The target is a bacterial zinc-finger domain-containing protein, or possibly one domain of it: MKLTKNKLKSMIRMIKMTLDQEIGCEDCYDQLHQFAEMELQNKSPEKALPRVKEHLERCGNCRQEYEALLEAIEASAELTE

The starting binder is a nanobody (VHH): QVQLVESGGGLVQAGGSLRLSCAASGFALRWYVAAWFRRAPGKEREFVAAISKSGGETFYTDSVKGRFTISRDHAKNTVSLQMNSLRPEDTAVYYCAAALSFSYDEERYHYWGQGTRVTVSA

Structure prediction before any mutation:
């Protein structure tokens, strides 16, 4: 595989993010409901919970849980109306 | 299965138009910023256009402003790119992508399609 200029910049940026402050899956799960509730309220959770956003960008398992949580919350809201 | 699938690519003469469509399956695209990137032969993939989650904001690279229009349809779970006044320089594989927030940087996008080829002949 040939490294491109953009791919190299991406790799350097990921290293810097890892060194700064990142969370794991357990910390993400602890905040995931809050992230989802803010999304459904149009409150920009990516700005309020940036470490959760960054984890969701790189972790597909947590992203799948987030999407399932959004669907579940929406289904519950439809039932209570 | 989660995926983005592009369609609508093809061969068109300069000055012509094409409409690209991107359909999401396995997830609701409305939760994400949607974007189009393109890769011309021998070049790196570059940002083309993006649209906010609500559809209220759109972003374009300078070379396509006034010619391309990005739109989305939450009910159909799709995003589209209307390409008018096409030029040979627009020849590329066009990729649909999704991210949690807007960025010009492709690495911020975590869902990608396989791409649809657009060829603009002189």
């Amino acid at each position: 595989m040939k490294l491109t200029k953009n791919k190299l910049k991406s790799m350097i940026r990921m290293i810097k993010m890892t060194l700064d402050q990142e969370i794991g899956c357990e910390d993400c799960y602890d905040q995931l409901h809050q992230f989802a509730e803010m999304e459904l309220q149009n409150k920009s959770p990516e700005k309020a919970l940036p470490r959760v956003k960054e984890h969701l960008e790189r972790c597909g398992n947590c992203r799948q849980e987030y999407e399932a949580l959004l669907e579940a919350i929406e289904a519950s809201a439809e039932l209570t109306e | 299965q989660v995926q983005l699938v592009e369609s609508g690519g093809g061969l068109v003469q300069a000055g012509g138009s094409l409409r690209l469509s991107c359909a999401a399956s396995g997830f609701a695209l409305r939760w994400y910023v949607a974007a189009w990137f393109r890769r011309a032969p021998g070049k790196e993939r570059e940002f083309v256009a993006a649209i906010s989650k609500s559809g209220g904001e759109t972003f374009y690279t300078d070379s396509v402003k006034g010619r391309f229009t990005i739109s989305r349809d939450h009910a159909k779970n799709t995003v589209s790119l209307q390409m008018n006044s096409l030029r040979p320089e627009d020849t590329a594989v066009y990729y649909c992508a999704a991210a949690l927030s807007f960025s010009y940087d492709e690495e911020r996008y975590h869902y990608w399609g396989q791409g649809t080829r657009v060829t603009v002949s002189a």

The site is a helical surface where the target's acidic Glu39, Glu46, Glu57, Glu67 and Glu74 mix with basic Lys47, Lys53 and Arg63 and hydrophobic Leu40, Leu56 and Leu70. The nanobody meets it with all three binding loops, CDR1, CDR2 and CDR3. Numbering is sequential along each chain, and both chains have a Lys53. All structures and changes in binding described here come from computation, not measurement.

Round 1 makes three mutations in the binder: Arg30Val in CDR1, Lys53Arg in CDR2 and Leu100Phe in CDR3. Beforehand, Arg30 forms a salt bridge with target Glu74, binder Lys53 pairs with target Glu39 and Glu46, and Leu100 rests against target Lys53 and Leu56. Predicted affinity decreases sharply from the start, and no reliable bound structure emerges. Losing the charge at position 30 may contribute, but the three effects cannot be separated.

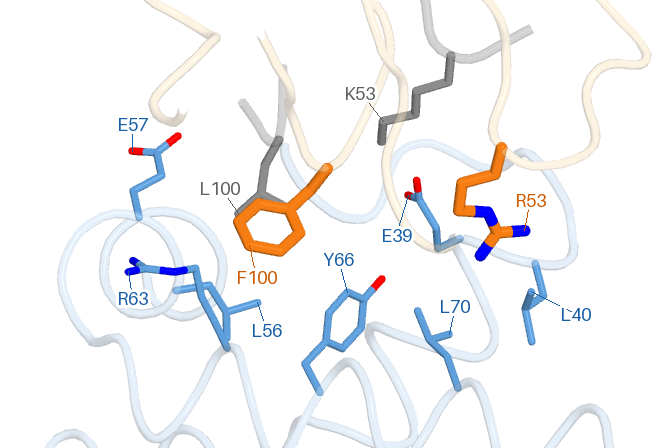
Leu100Phe and Lys53Arg near target Glu39, Leu56 and Tyr66, with old side chains gray, new ones orange and target residues blue. In every panel, a dashed line is a polar contact in that particular model; the text follows the consensus of the predictions, so the two can differ.

Round 2 applies Leu100Val alone, shortening the side chain that touches target Lys53 and Leu56. The variant is a poorer predicted binder than the start. Its placement is uncertain, though valine may be too short to reach this nonpolar patch.

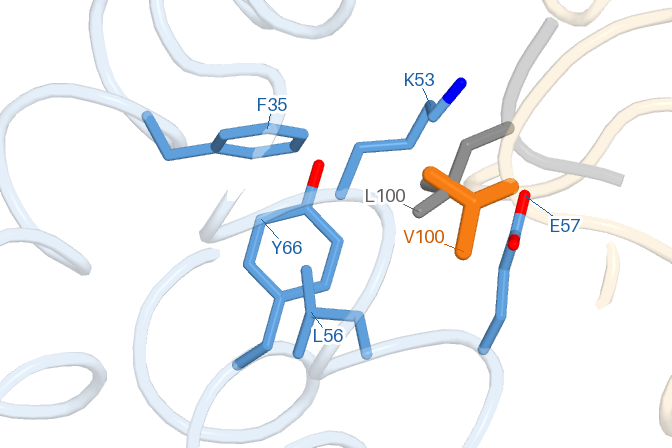
Leu100Val beside target Phe35, Lys53 and Leu56.

Round 3 combines Trp31Ser in CDR1 with Asp105Gln and Arg108Trp in CDR3. Trp31 covers target Glu39, Leu40, Leu70 and Glu74, Asp105 has no steady partner, and Arg108 pairs with target Glu57 near the like-charged Arg13. The predicted effect is strongly negative, leaving no dependable model. Giving up a broad packing surface and a salt bridge together is a plausible cause.

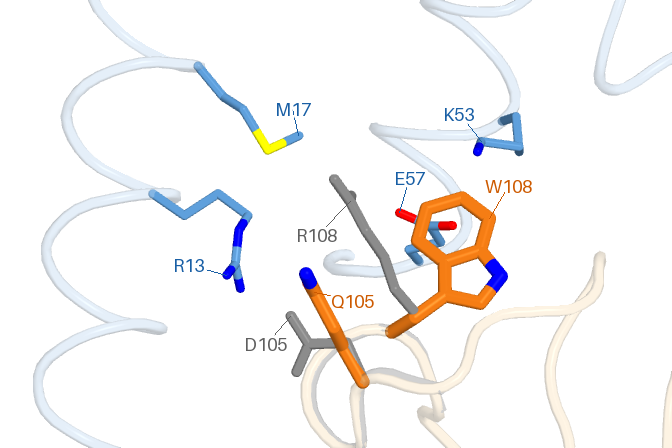
Arg108Trp and Asp105Gln overlaid on the earlier pose, near target Arg13 and Glu57.

In round 4, Arg30Leu replaces the partner of target Glu74. This is predicted to destabilize the complex greatly, and the binder cannot be placed with confidence. Leucine offers bulk without charge, which suggests that the salt bridge matters.

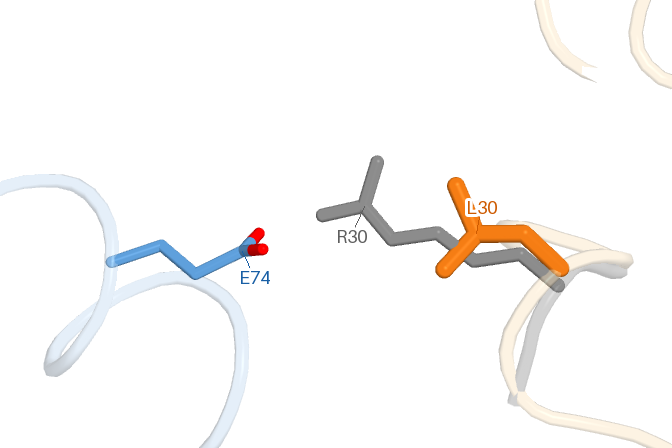
Arg30Leu overlaid on the earlier pose, beside target Glu74.

Round 5 introduces Trp31His where the indole lies over target Glu39, Leu40, Leu70 and Glu74. Predicted affinity increases, and the variant becomes the running best. The binder shifts, with His31 lying against Glu39 and Leu70 and hydrogen bonding to Glu39. A small polar ring probably suits this border between acidic and hydrophobic surface, although the shift may also contribute.

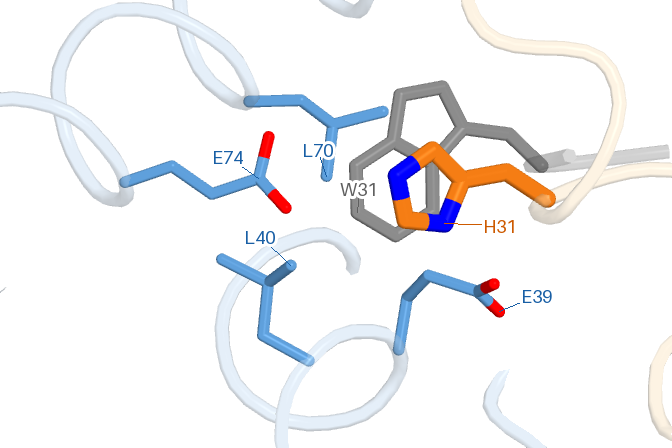
Trp31His among target Glu39, Leu40, Leu70 and Glu74.

Round 6 tests Arg30Lys at the salt bridge to target Glu74. Predicted affinity is essentially unchanged, and the running best keeps arginine. Lysine makes the same bridge, so positive charge appears to matter more than the group carrying it.

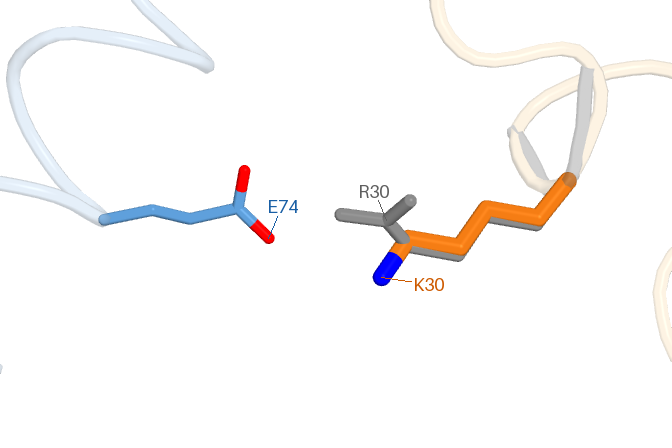
Arg30Lys opposite target Glu74.

Round 7 brings together His31Tyr, Lys53Arg and, in CDR3, His110Glu. His31 contacts target Glu39 and Leu70, binder Lys53 bridges to target Glu39 and Glu46, and His110 leans on target Arg63. The result is a far poorer predicted binder than the running best, with no trustworthy pose. Two larger side chains may crowd Glu39, but no mutation can be singled out.

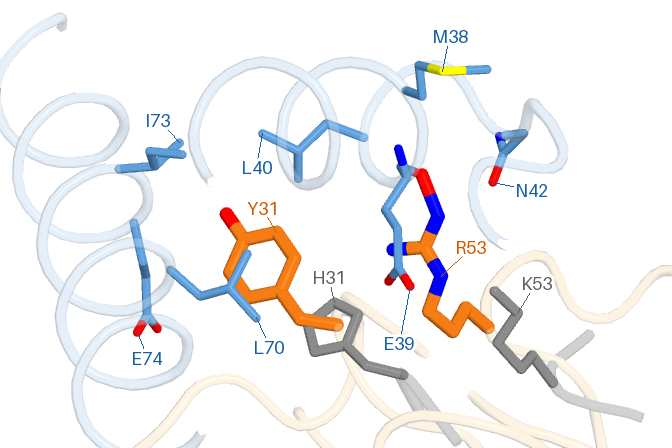
His31Tyr and Lys53Arg around target Glu39, Leu40 and Leu70.

Round 8 changes only the binder lysine paired with target Glu39 and Glu46, through Lys53Asn. Predicted affinity decreases steeply. The complex is not reliably modelled, but a short, neutral amide is unlikely to replace a cation held between two carboxylates.

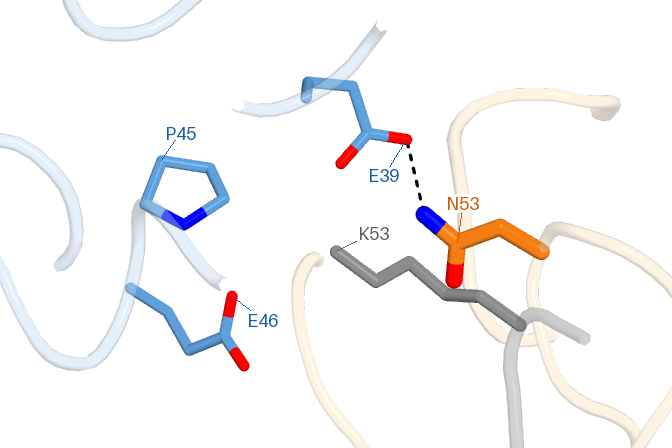
Lys53Asn near target Glu39, Pro45 and Glu46.

Round 9 makes Arg30Asn, Tyr32Arg and Tyr111Phe. Arg30 pairs with target Glu74, while Tyr32 of CDR1 and Tyr111 of CDR3 both hydrogen bond to target Glu67. The set is predicted to destabilize the complex severely, and the binding geometry is unresolved. The cost may come from removing both hydroxyls along with the charge at position 30.

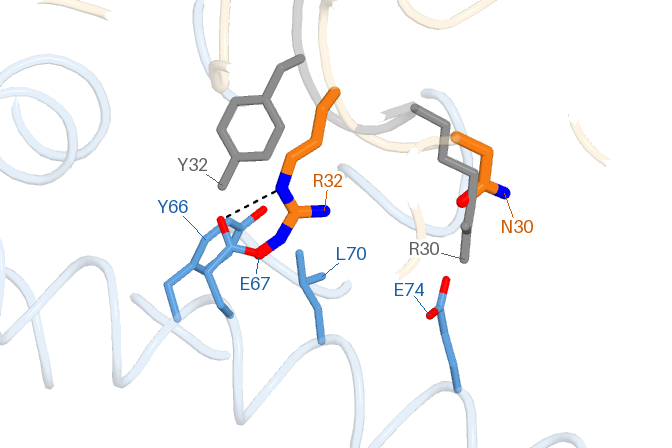
Tyr32Arg and Arg30Asn near target Glu67 and Glu74.

Round 10 combines Phe27Val, Arg30Phe and Arg108Gly. Phe27 in CDR1 sits against target Glu67, and the arginines pair with target Glu74 and Glu57, respectively. The predicted effect is large and negative. No convincing pose results, plausibly because neither salt bridge can form.

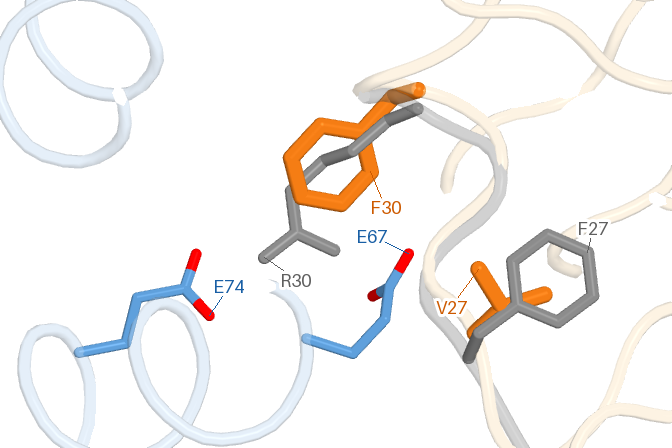
Arg30Phe and Phe27Val beside target Glu67 and Glu74.

Round 11 joins Arg30Lys and Leu100Phe with Ser101Asp. Arg30 pairs with target Glu74, Leu100 touches target Lys53 and Leu56, and Ser101 only grazes target Glu46, Lys53 and Glu57. Together they are predicted to stabilize the complex, and all three enter the running best. Lys30 keeps the bridge, Phe100 additionally reaches target Phe35 and Tyr66, and Asp101 pairs with target Lys47 despite lying against the like-charged Glu46. Binder His110 also gains contact with target Glu57. Since Arg30Lys alone is neutral, the gain probably involves position 100, 101 or both.

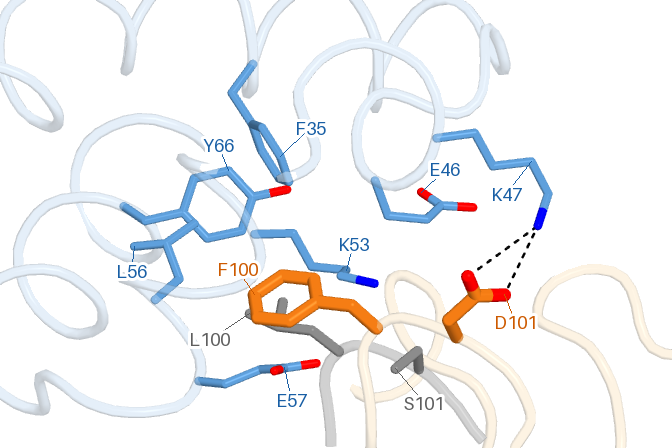
Leu100Phe and Ser101Asp among target Phe35, Glu46, Lys47 and Tyr66.

Round 12 introduces Tyr32Arg, Arg108Tyr and His110Ile. Tyr32 hydrogen bonds to target Glu67, Arg108 pairs with target Glu57 while touching Arg13, and His110 lies against target Glu57 and Arg63. Predicted affinity decreases greatly. Arg32 forms salt bridges with target Glu39 and Glu67, and Ile110 retains its neighbours, but Tyr108 touches only Arg13. Binder His31 also loses its bond to Glu39 and its contact with target Leu70. The new ion pairs apparently fail to repay these losses.

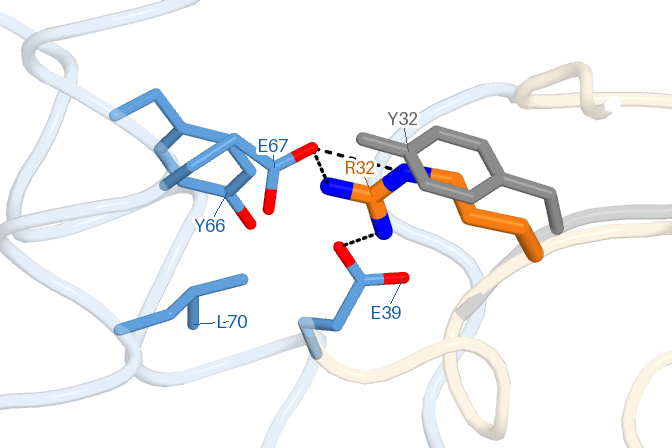
Tyr32Arg among target Glu39, Tyr66, Glu67 and Leu70.

In round 13, His110Tyr enlarges the ring that meets target Glu57 and Arg63. This variant is a much poorer predicted binder. Tyrosine touches the same residues, so the contacts do not explain the result, though its size may be hard to accommodate.

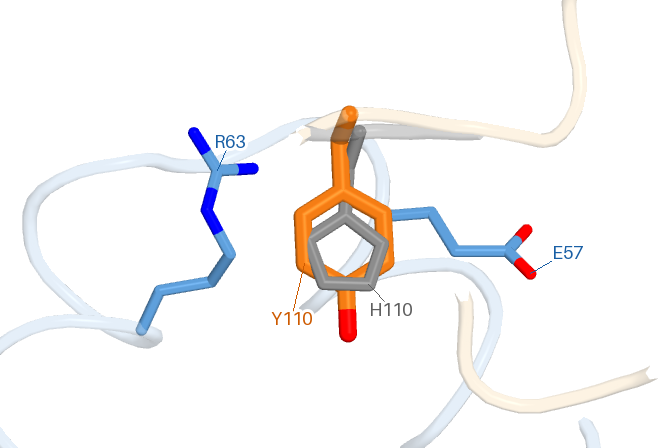
His110Tyr beside target Glu57 and Arg63.

Round 14 applies Tyr111Trp to a residue that rests on target Arg63 and hydrogen bonds to Glu67. The predicted effect is negative. Tryptophan touches both but makes no hydrogen bond, pointing to a role for the tyrosine hydroxyl.

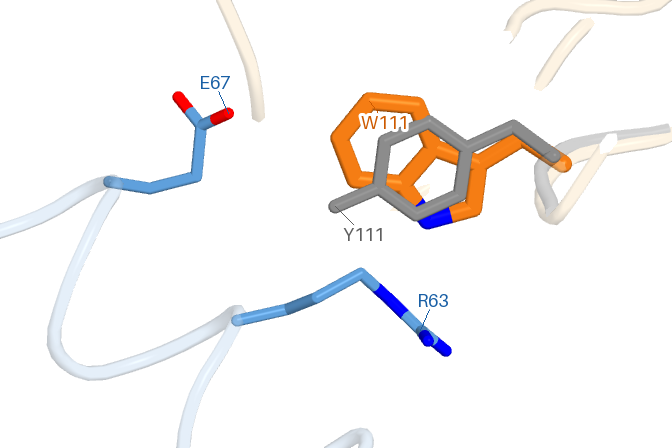
Tyr111Trp beside target Arg63 and Glu67.

Round 15 makes Ala28Lys, Arg108Trp and His110Tyr. Ala28 in CDR1 scarcely reaches target Glu67, Arg108 pairs with target Glu57 beside Arg13, and His110 contacts target Glu57 and Arg63. A large decrease in predicted affinity follows. Lys28 gains a bridge to target Glu74, Trp108 retains only Arg13, and Tyr110 keeps the histidine's partners. His110Tyr is costly even alone, and losing the Glu57 bridge may add to that.

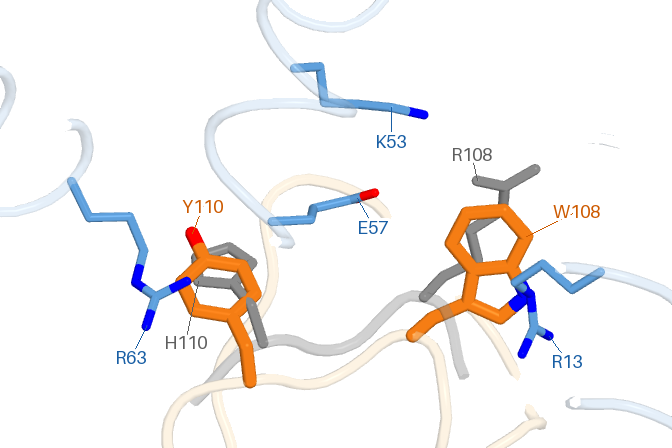
Arg108Trp and His110Tyr near target Arg13, Glu57 and Arg63.

Round 16 alters CDR3 with Phe100Arg, Asp101Leu and Tyr111Phe. Phe100 nestles among target Phe35, Lys53, Leu56 and Tyr66, Asp101 pairs with target Lys47, and Tyr111 bonds to target Glu67. The mutations are predicted to destabilize the complex strongly, and no clear binding mode remains. A charge in a largely nonpolar patch and the removal of two polar groups could each contribute.

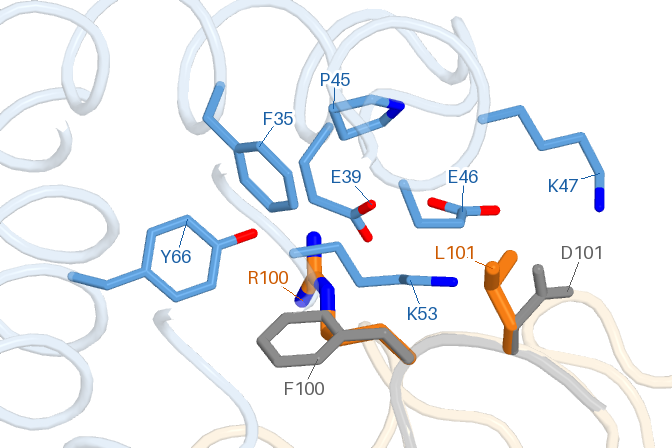
Phe100Arg and Asp101Leu overlaid on the earlier pose, near target Phe35, Lys47 and Tyr66.

Round 17 tests Asp105Gln, at an aspartate that now forms a salt bridge with target Arg13. The predicted effect is about neutral, and the mutation is not carried forward. Gln105 has no lasting contact with the target, suggesting that this bridge adds little, as is common for exposed ion pairs.

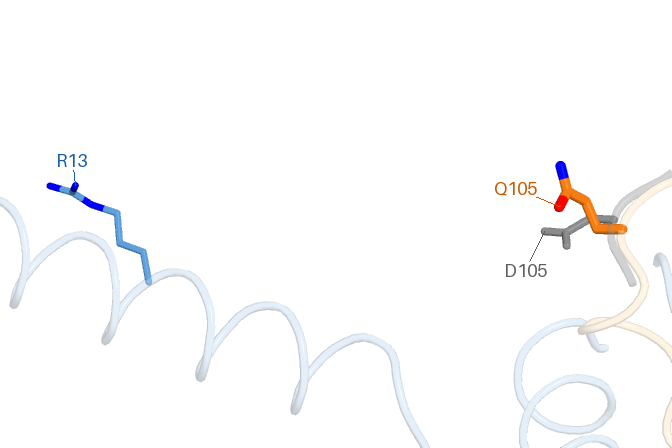
Asp105Gln near target Arg13.

Round 18 combines His31Lys, Tyr32Arg and Glu107Trp. His31 and Tyr32 hydrogen bond to target Glu39 and Glu67, respectively, while Glu107 in CDR3 only brushes target Ser10 and Arg13. Predicted affinity decreases sharply, and the binder's position is uncertain. Extra positive charge may be no substitute for the fit of the two rings, although Glu107Trp could share responsibility.

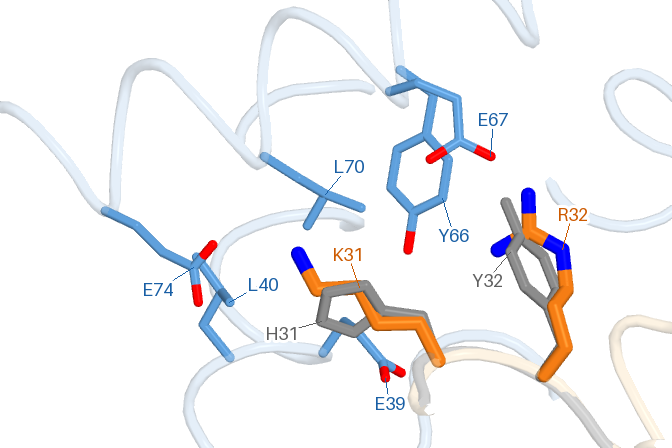
His31Lys and Tyr32Arg overlaid on the earlier pose, near target Glu39, Glu67 and Leu70.

Round 19 introduces Phe100Leu, Glu107Ser and His110Val. Phe100 contacts target Phe35, Lys53, Leu56 and Tyr66, Glu107 skims target Ser10 and Arg13, and His110 meets target Glu57 and Arg63. The variant is a better predicted binder and becomes the running best. Leu100 keeps only target Lys53 and Leu56, Ser107 has no steady partner, and Val110 takes over the histidine's contacts. Binder Tyr111 gains a hydrogen bond to Arg63, while Tyr32 loses its packing against target Glu67 but stays bonded to it. A compact valine may let Arg63 approach Tyr111, though no mutation is isolated here.

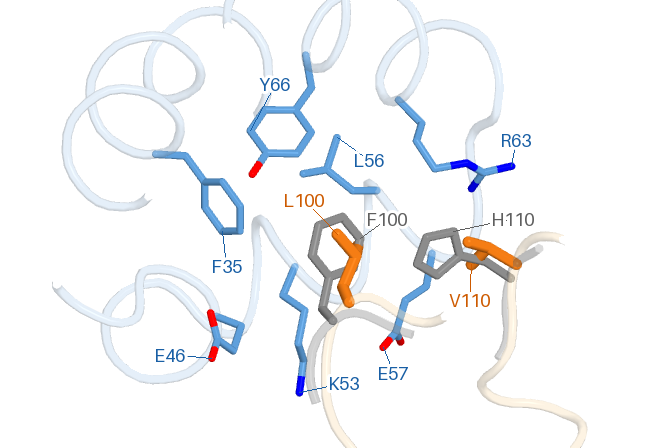
Phe100Leu and His110Val among target Lys53, Leu56, Glu57 and Arg63.

This design is the best overall and a far better predicted binder than the start. It carries Arg30Lys, Trp31His, Ser101Asp, Glu107Ser and His110Val, with position 100 returned to leucine.

Its sequence is: QVQLVESGGGLVQAGGSLRLSCAASGFALKHYVAAWFRRAPGKEREFVAAISKSGGETFYTDSVKGRFTISRDHAKNTVSLQMNSLRPEDTAVYYCAAALDFSYDESRYVYWGQGTRVTVSA

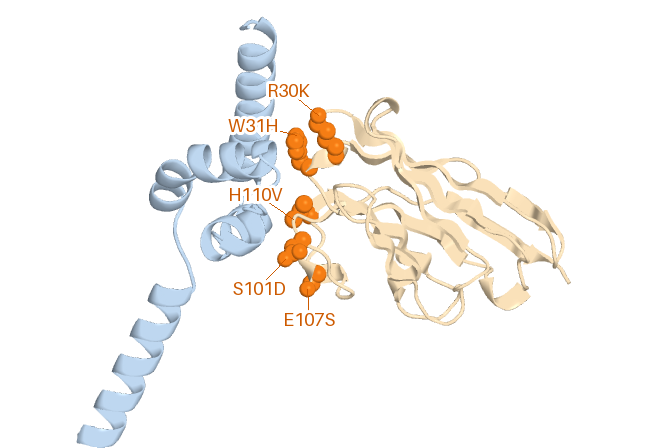
The whole final complex, with the target pale blue, the binder pale orange and side chains that differ from the start as orange spheres.

Against this target, the predictions favor positive charge at particular binder positions: lysine or arginine at 30 for target Glu74, and lysine at 53 for target Glu39 and Glu46. Arginine at 108, facing target Glu57, also appears useful, although it is only ever changed in combination. Histidine at 31 and tyrosines at 32 and 111 supply hydrogen bonds to target Glu39, Glu67 and Arg63. Position 100 suits leucine or phenylalanine against target Leu56, while aspartate at 101 and valine at 110 are favored as parts of combined changes. The predictions disfavor neutral residues at 30 or 53, valine at 100, tyrosine at 110 and tryptophan at 111, and every variant with arginine at 32 fares badly. Added salt bridges do not by themselves ensure higher predicted affinity, and the favored designs place their charges while preserving the surrounding hydrogen bonds.